The target is a bacterial endonuclease.

Target sequence: MFYVYVLESTQFNKRYIGLSSTPNKRLAEHNQGKTKSTKAFRPWELVYQEVFQDRATARQREKYFKSGAGREYLNKILNDND

Starting nanobody, with both chains numbered sequentially: QVQLQESGGGLVQPGGSLRLSCIASGRTSGIYNMGWFRQVPGKERTFVSGIKWRSGNTYYVNSVKGRFTISRDRAKNTVYLQMNSLKPEDTAVYYCAALDRYSPDAYWGQGTQVTVSS

Computed backbone of the complex, before any changes:
């Protein structure tokens, strides 16, 4: 199973989009400071995820969430008014 | 793209005050959050303060609450950090950051040095 997961920083509301078979392990690694691009924005929370059987389909969904249209979709489903 | 330019750093005695400014230029219409981070040489860049661009809601790391005040002027695309009761441990390079709904990466300024020393 492949997860496209969405993290949000609790203090600055930065979003991070990832693809993994183990999203909870990835969240823990981000909060431990093991990823250079995310450690300044700690702590992180898992706020949304979708599951796929197929990696190629998951990859396309990840790309969508990283686009402007995908951000608007995520804003709607997370009730983000900003 | 968004470009950020900080100003207002300097040398100040303990107990003194400084006001930092950060002007955003370029494609600024998608900015939804701006804030300040700081970095001491050899250490990680860490969060100081942020402000939600539309609502004006403010956030602070505990060590600066009651001493620092973040504000913004939306007409000027500018965020400010009023730093009062400065301590030697506030000495750092201060970086402006912006989050934009069209980019997965944060935008950063070049930094402004704040030095608190007697």
């Amino acid at each position: 199973m492949f997860y496209v997961y969405v993290l949000e920083s609790t203090q600055f509301n930065k979003r991070y989009i990832g693809l993994s078979s183990t999203p909870n392990k990835r969240l823990a690694e981000h909060n431990q400071g093991k990823t250079k691009s995310t450690k300044a924005f700690r702590p992180w929370e898992l706020v949304y995820q979708e599951v796929f059987q197929d990696r190629a389909t998951a990859r396309q969904r990840e790309k969508y969430f990283k686009s402007g249209a995908g951000r608007e979709y995520l804003n709607k489903i997370l009730n983000d008014n900003d | 793209q968004v470009q950020l330019q900080e100003s207002g750093g300097g040398l100040v005695q303990p107990g003194g005050s400084l006001r930092l400014s950060c002007i955003a230029s370029g494609r600024t219409s998608g900015i939804y959050n701006m804030g300040w981070f700081r970095q001491v040489p050899g250490k990680e860049r860490t969060f100081v303060s942020g402000i939600k661009w539309r609502s004006g809601n403010t956030y602070y790391v505990n060590s600066v609450k009651g001493r620092f005040t973040i504000s913004r002027d939306r007409a000027k695309n500018t965020v400010y950090l009023q730093m009062n009761s400065l301590k030697p441990e506030d000495t750092a390079v201060y970086y402006c950051a912006a989050l934009d709904r069209y980019s997965p990466d944060a935008y950063w300024g070049q930094g402004t040095q704040v030095t608190v020393s007697s």

All structures and effects on binding described here come from computation, not from experiment.

The first variant, K52G/S103T, changes a CDR2 lysine that hydrogen-bonds to target N13 and forms a salt bridge with target D82, along with a CDR3 serine whose backbone bonds to target R71. It is a far poorer predicted binder than the starting design, which remains the baseline. No reliable pose emerges. Losing the lysine's polar contacts is a plausible cause, but the two replacements cannot be separated.

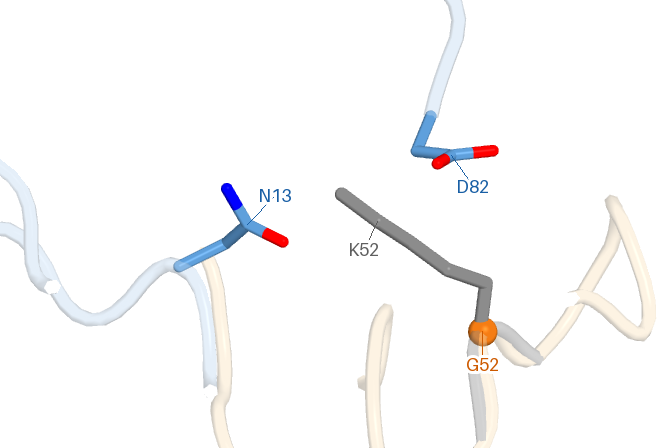
K52G laid onto the baseline pose near target N13 and D82, with the old side chain gray, the new one orange and target residues blue. Each close-up shows one of several predicted models, with close polar atoms joined by dashes; the discussion ignores those that don't recur across predictions.

S103Q alone replaces that serine, which meets target R71 through its backbone. Predicted binding is about the same. The glutamine finds no lasting contact, so the serine's bond appears dispensable.

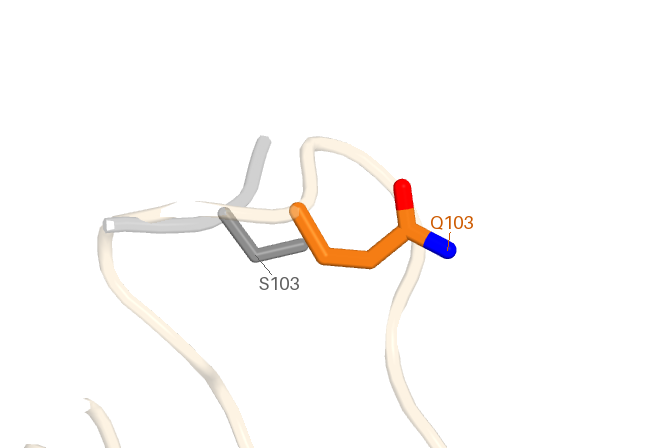
S103Q, with no target residue close enough to draw.

Y102F removes the hydroxyl from a CDR3 tyrosine that only grazes target R71. The variant is a comparable predicted binder. The phenylalanine has no consistent partner, suggesting that this ring contributes little in this pose.

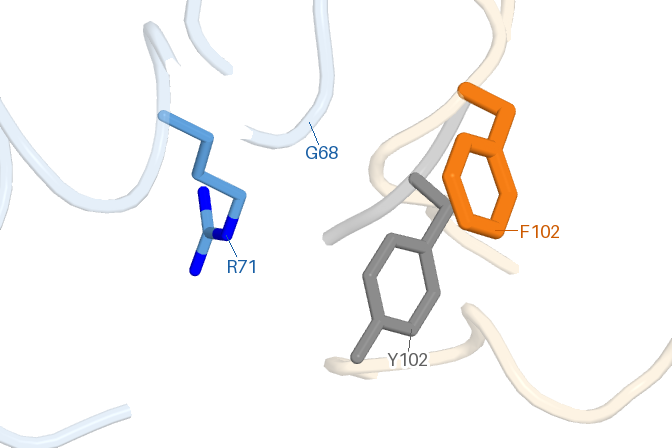
Y102F beside target G68 and R71.

In CDR2, Y59P replaces a tyrosine that brushes target Q11 and N13. The prediction hardly moves. Proline still brushes Q11, and binder K52 now packs against N13. The position probably lies too near the rim for the ring to matter much.

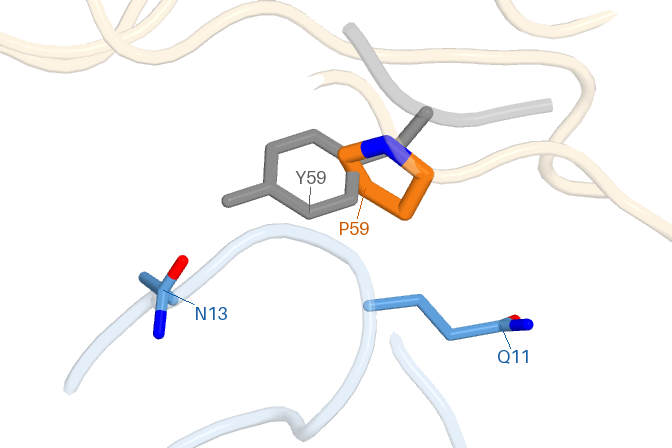
Y59P beside target Q11 and N13.

R101K changes a CDR3 arginine whose backbone bonds to target R71. This is neither a better nor a poorer predicted binder. Lysine rests against R71 instead and keeps the positive charge, which may make the exchange easy.

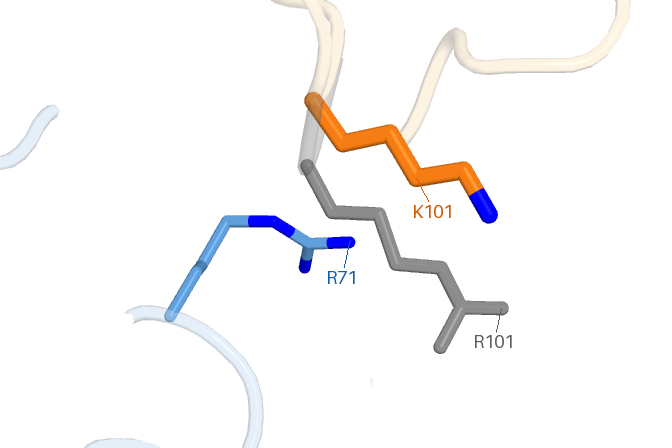
R101K beside target R71.

S55A takes the hydroxyl off a CDR2 serine in light contact with target D82. Predicted binding stays level. Alanine touches D82 just as lightly, while binder Y32 gains a hydrogen bond to target R71 and binder R101 packs against D82, with no evident benefit.

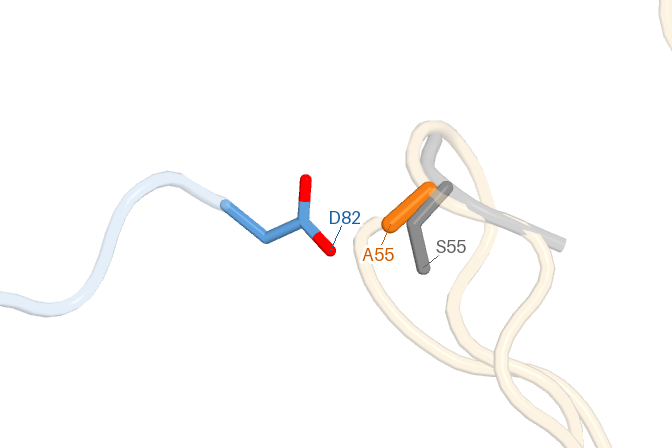
S55A beside target D82.

S103D puts a negative charge in place of the serine whose backbone bonds to target R71. The result is an equivalent predicted binder. Although binder Y32 again bonds to R71, the aspartate makes no stable contact, so its charge seems to go unused.

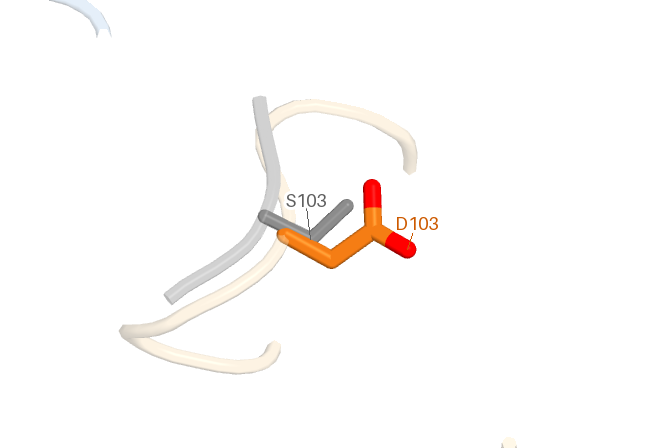
S103D, with no target residue near enough to show.

S103Y tries a large aromatic ring in place of the same serine and its backbone bond. Again the prediction is essentially unchanged. Tyrosine also finds no regular partner. With amide, acid and ring all tolerated, side chain 103 probably points away from the target in this baseline.

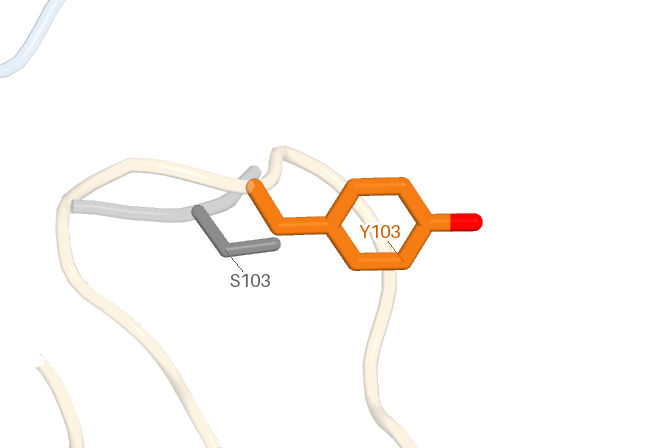
S103Y, with no target residue within drawing range.

G50R/P104Q replaces a CDR2 glycine that grazes target F12 and a CDR3 proline whose backbone bonds to target K14. The variant is a better predicted binder and becomes the baseline. R50 packs against F12 and hydrogen-bonds to target N13, while Q104 keeps the K14 bond and adds packing against target K66. Binder Y32 bonds to target R71, and binder N33 loses its packing on F12. Arginine may fill space that glycine left empty, and removing proline may free CDR3, but this variant cannot divide the credit.

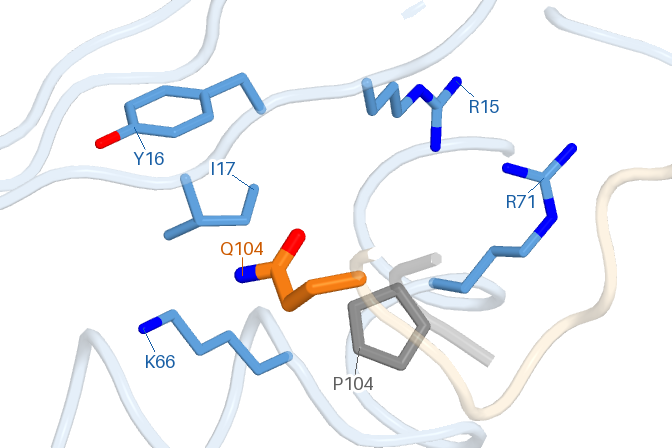
P104Q among target R15, Y16, I17, K66 and R71.

S103Q is now tried on this baseline, where the serine has no lasting contact with the target. It gives a far better predicted binder and is carried forward. Q103 hydrogen-bonds to the backbone of target N13, and it packs against and bonds to target R15, including a backbone-to-backbone bond. Binder D100 gains a salt bridge with target R71, binder R101 a backbone bond to target N75, and binder N33 recovers its packing on target F12. Binder Y32 leaves R71, and binder Q104 leaves target K66.

The same replacement did nothing earlier, so its value depends on G50R, P104Q or both. One reading is that, without the neighboring proline, CDR3 can settle against the target strand carrying R15, where a long amide side chain finds partners.

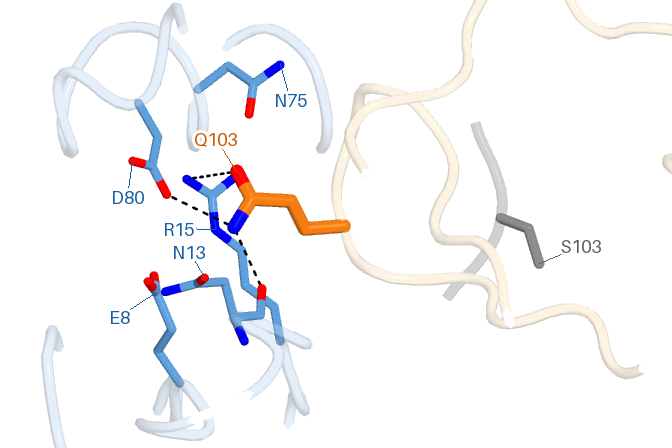
S103Q, with the old binder laid onto the new pose, near target E8, N13, R15, N75 and D80.

R50Q shortens and neutralizes the arginine that packs against target F12 and bonds to target N13. This is a far poorer predicted binder than the baseline. Yet glutamine keeps both contacts and adds a bond to the backbone of target Q11, while binder K52 gains a bond to N13 and binder Y59 loses its packing on Q11. These contacts do not explain the drop, though arginine's charge or reach may matter.

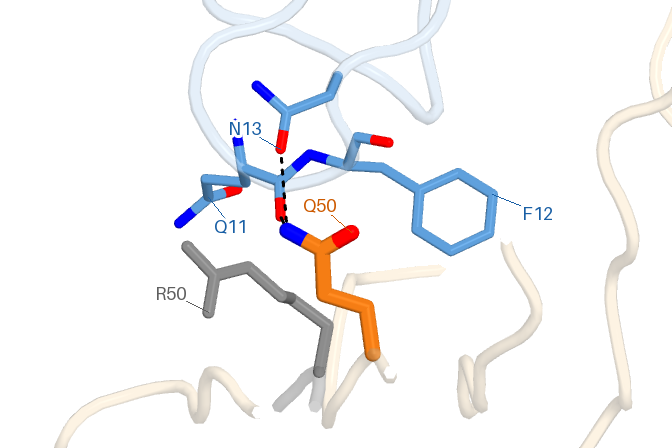
R50Q beside target Q11, F12 and N13.

Y32F/G35W changes two CDR1 residues, a tyrosine that skims target N13 and D82 and a glycine that skims target F12. Predicted binding is far poorer, and the complex can no longer be placed with confidence. Tryptophan may crowd the space that receives F12, although the lost tyrosine hydroxyl could also contribute.

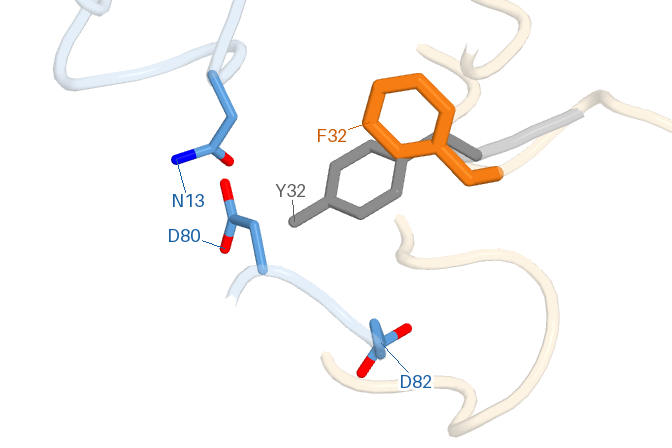
Y32F laid onto the baseline pose near target N13, D80 and D82.

D105H replaces a CDR3 aspartate that forms a salt bridge with target R71. The outcome is a much poorer predicted binder, without a dependable pose. Histidine cannot supply the negative charge, so the bridge probably helps hold the loop against the target.

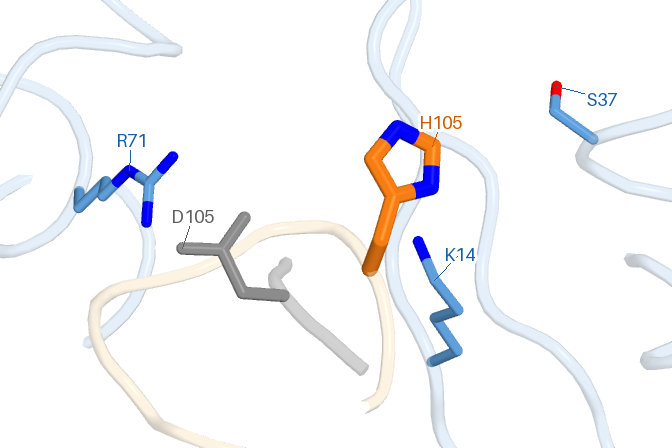
D105H laid onto the baseline pose near target K14, S37 and R71.

L99P alters a CDR3 leucine that packs against target F12 and K14. It too is a far poorer predicted binder, and no convincing pose is found. Proline lacks leucine's reach and constrains the backbone, either of which could disturb this nonpolar contact.

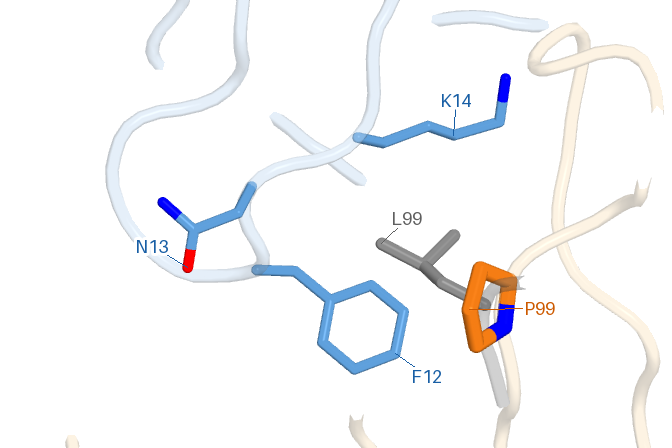
L99P laid onto the baseline pose near target F12, N13 and K14.

L99V/Y102D shortens that leucine and replaces a tyrosine that now packs against target R71 and E72, hydrogen-bonds to E72 and bonds through its backbone to target R15. The pair makes a much poorer predicted binder. Valine still touches target F12 and K14. D102 packs against R71 and forms a salt bridge with it, but loses E72 and R15, and binder R101 loses its salt bridge to E72 and its bond to target N75. An acid near E72 may be repelled, and valine may pack less fully. Neither replacement is tested alone.

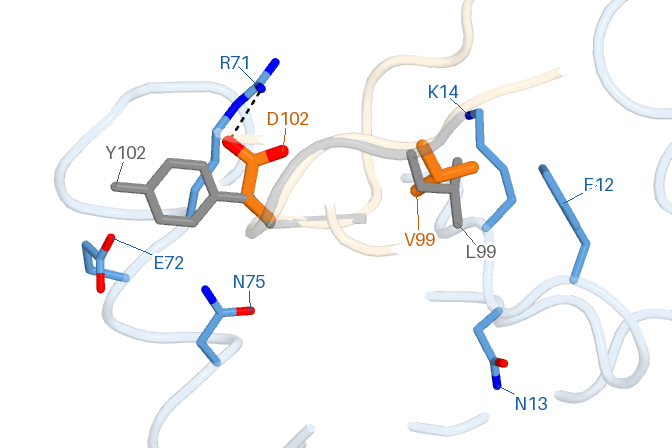
L99V/Y102D among target F12, N13, K14, R71, E72 and N75.

Y102F removes only the hydroxyl from that tyrosine, which bonds to target E72 and R15 and lies against R71 and E72. Predicted binding is about equal, and the baseline keeps tyrosine. Phenylalanine preserves the packing without either hydrogen bond, suggesting that the ring is the useful part.

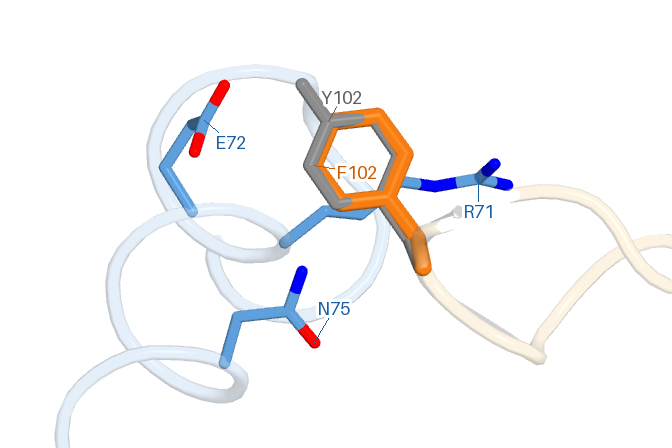
Y102F beside target R71, E72 and N75.

L99N puts a polar side chain in place of the leucine against target F12 and K14. The variant is a far poorer predicted binder and yields no trustworthy pose. An amide probably suits the F12 ring and the aliphatic stem of K14 badly. Every variant that loses this leucine fares poorly, consistent with a need for both its size and its nonpolar character.

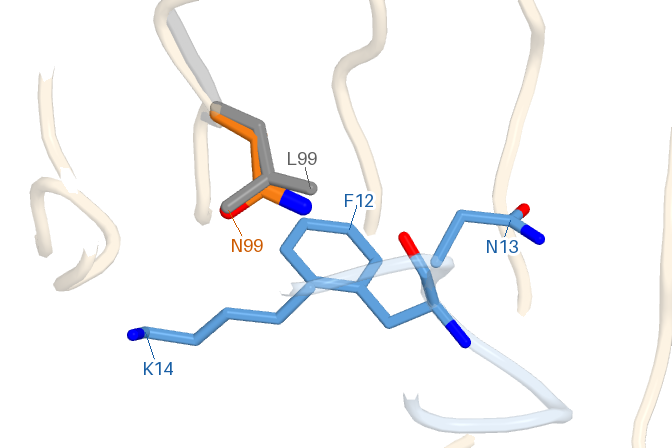
L99N laid onto the baseline pose near target F12, N13 and K14.

Y32T replaces the CDR1 tyrosine that lightly touches target N13 and D82. It is a poorer predicted binder. Threonine only grazes D82. Binder N33 trades its packing on target F12 for a bond to N13, and binder S55 gains a backbone bond to D82. The tyrosine may act indirectly, holding its neighbor against F12.

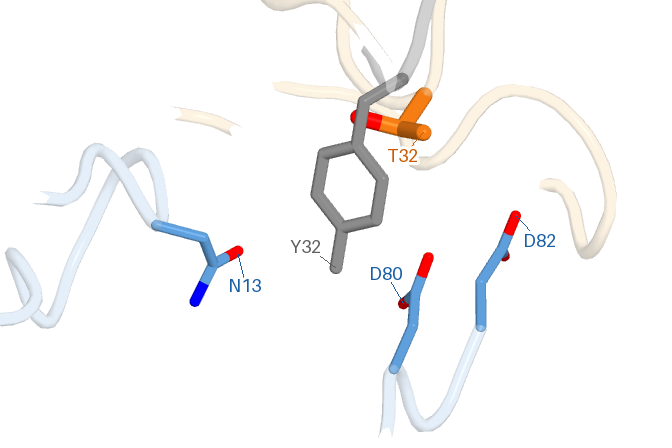
Y32T beside target N13, D80 and D82.

The best design overall carries G50R/S103Q/P104Q. It is a far better predicted binder than the starting nanobody, and its interface is modelled with confidence.

Final sequence: QVQLQESGGGLVQPGGSLRLSCIASGRTSGIYNMGWFRQVPGKERTFVSRIKWRSGNTYYVNSVKGRFTISRDRAKNTVYLQMNSLKPEDTAVYYCAALDRYQQDAYWGQGTQVTVSS

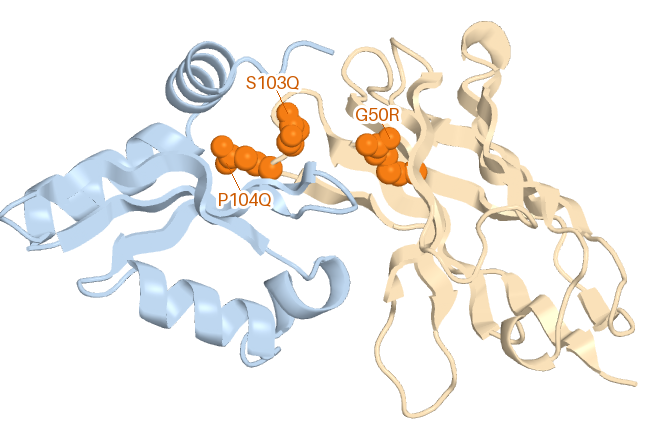
The whole final complex, target pale blue and binder pale orange, with side chains that differ from the start as orange spheres.

The predictions favor a binder that encloses target F12, here with N33, F37, F47, R50, A97 and L99. Leucine is preferred at binder position 99, and arginine over glutamine at 50. Binder F37, A106 and W108 cover target F41, and binder E44 forms a salt bridge with target R42, though none of these is varied.

In CDR3, the predictions favor glutamine at 103, bonded to target N13 and R15, in the company of R50 and Q104. Binder Q104 bonds to target K14 and the backbone of F65, and packs against I17 and R71. Target R71 appears to want an acid at binder position 105, supported by D100, and an aromatic ring at 102, whose hydroxyl is optional.

The replacements to avoid, on these predictions, are proline or asparagine at binder position 99, histidine at 105, glutamine at 50 and threonine at 32. K52G/S103T, Y32F/G35W and L99V/Y102D are disfavored as pairs. An extra hydrogen bond or salt bridge does not by itself improve predicted binding, and a replacement that is neutral in one baseline can be worth retrying once its neighbors change.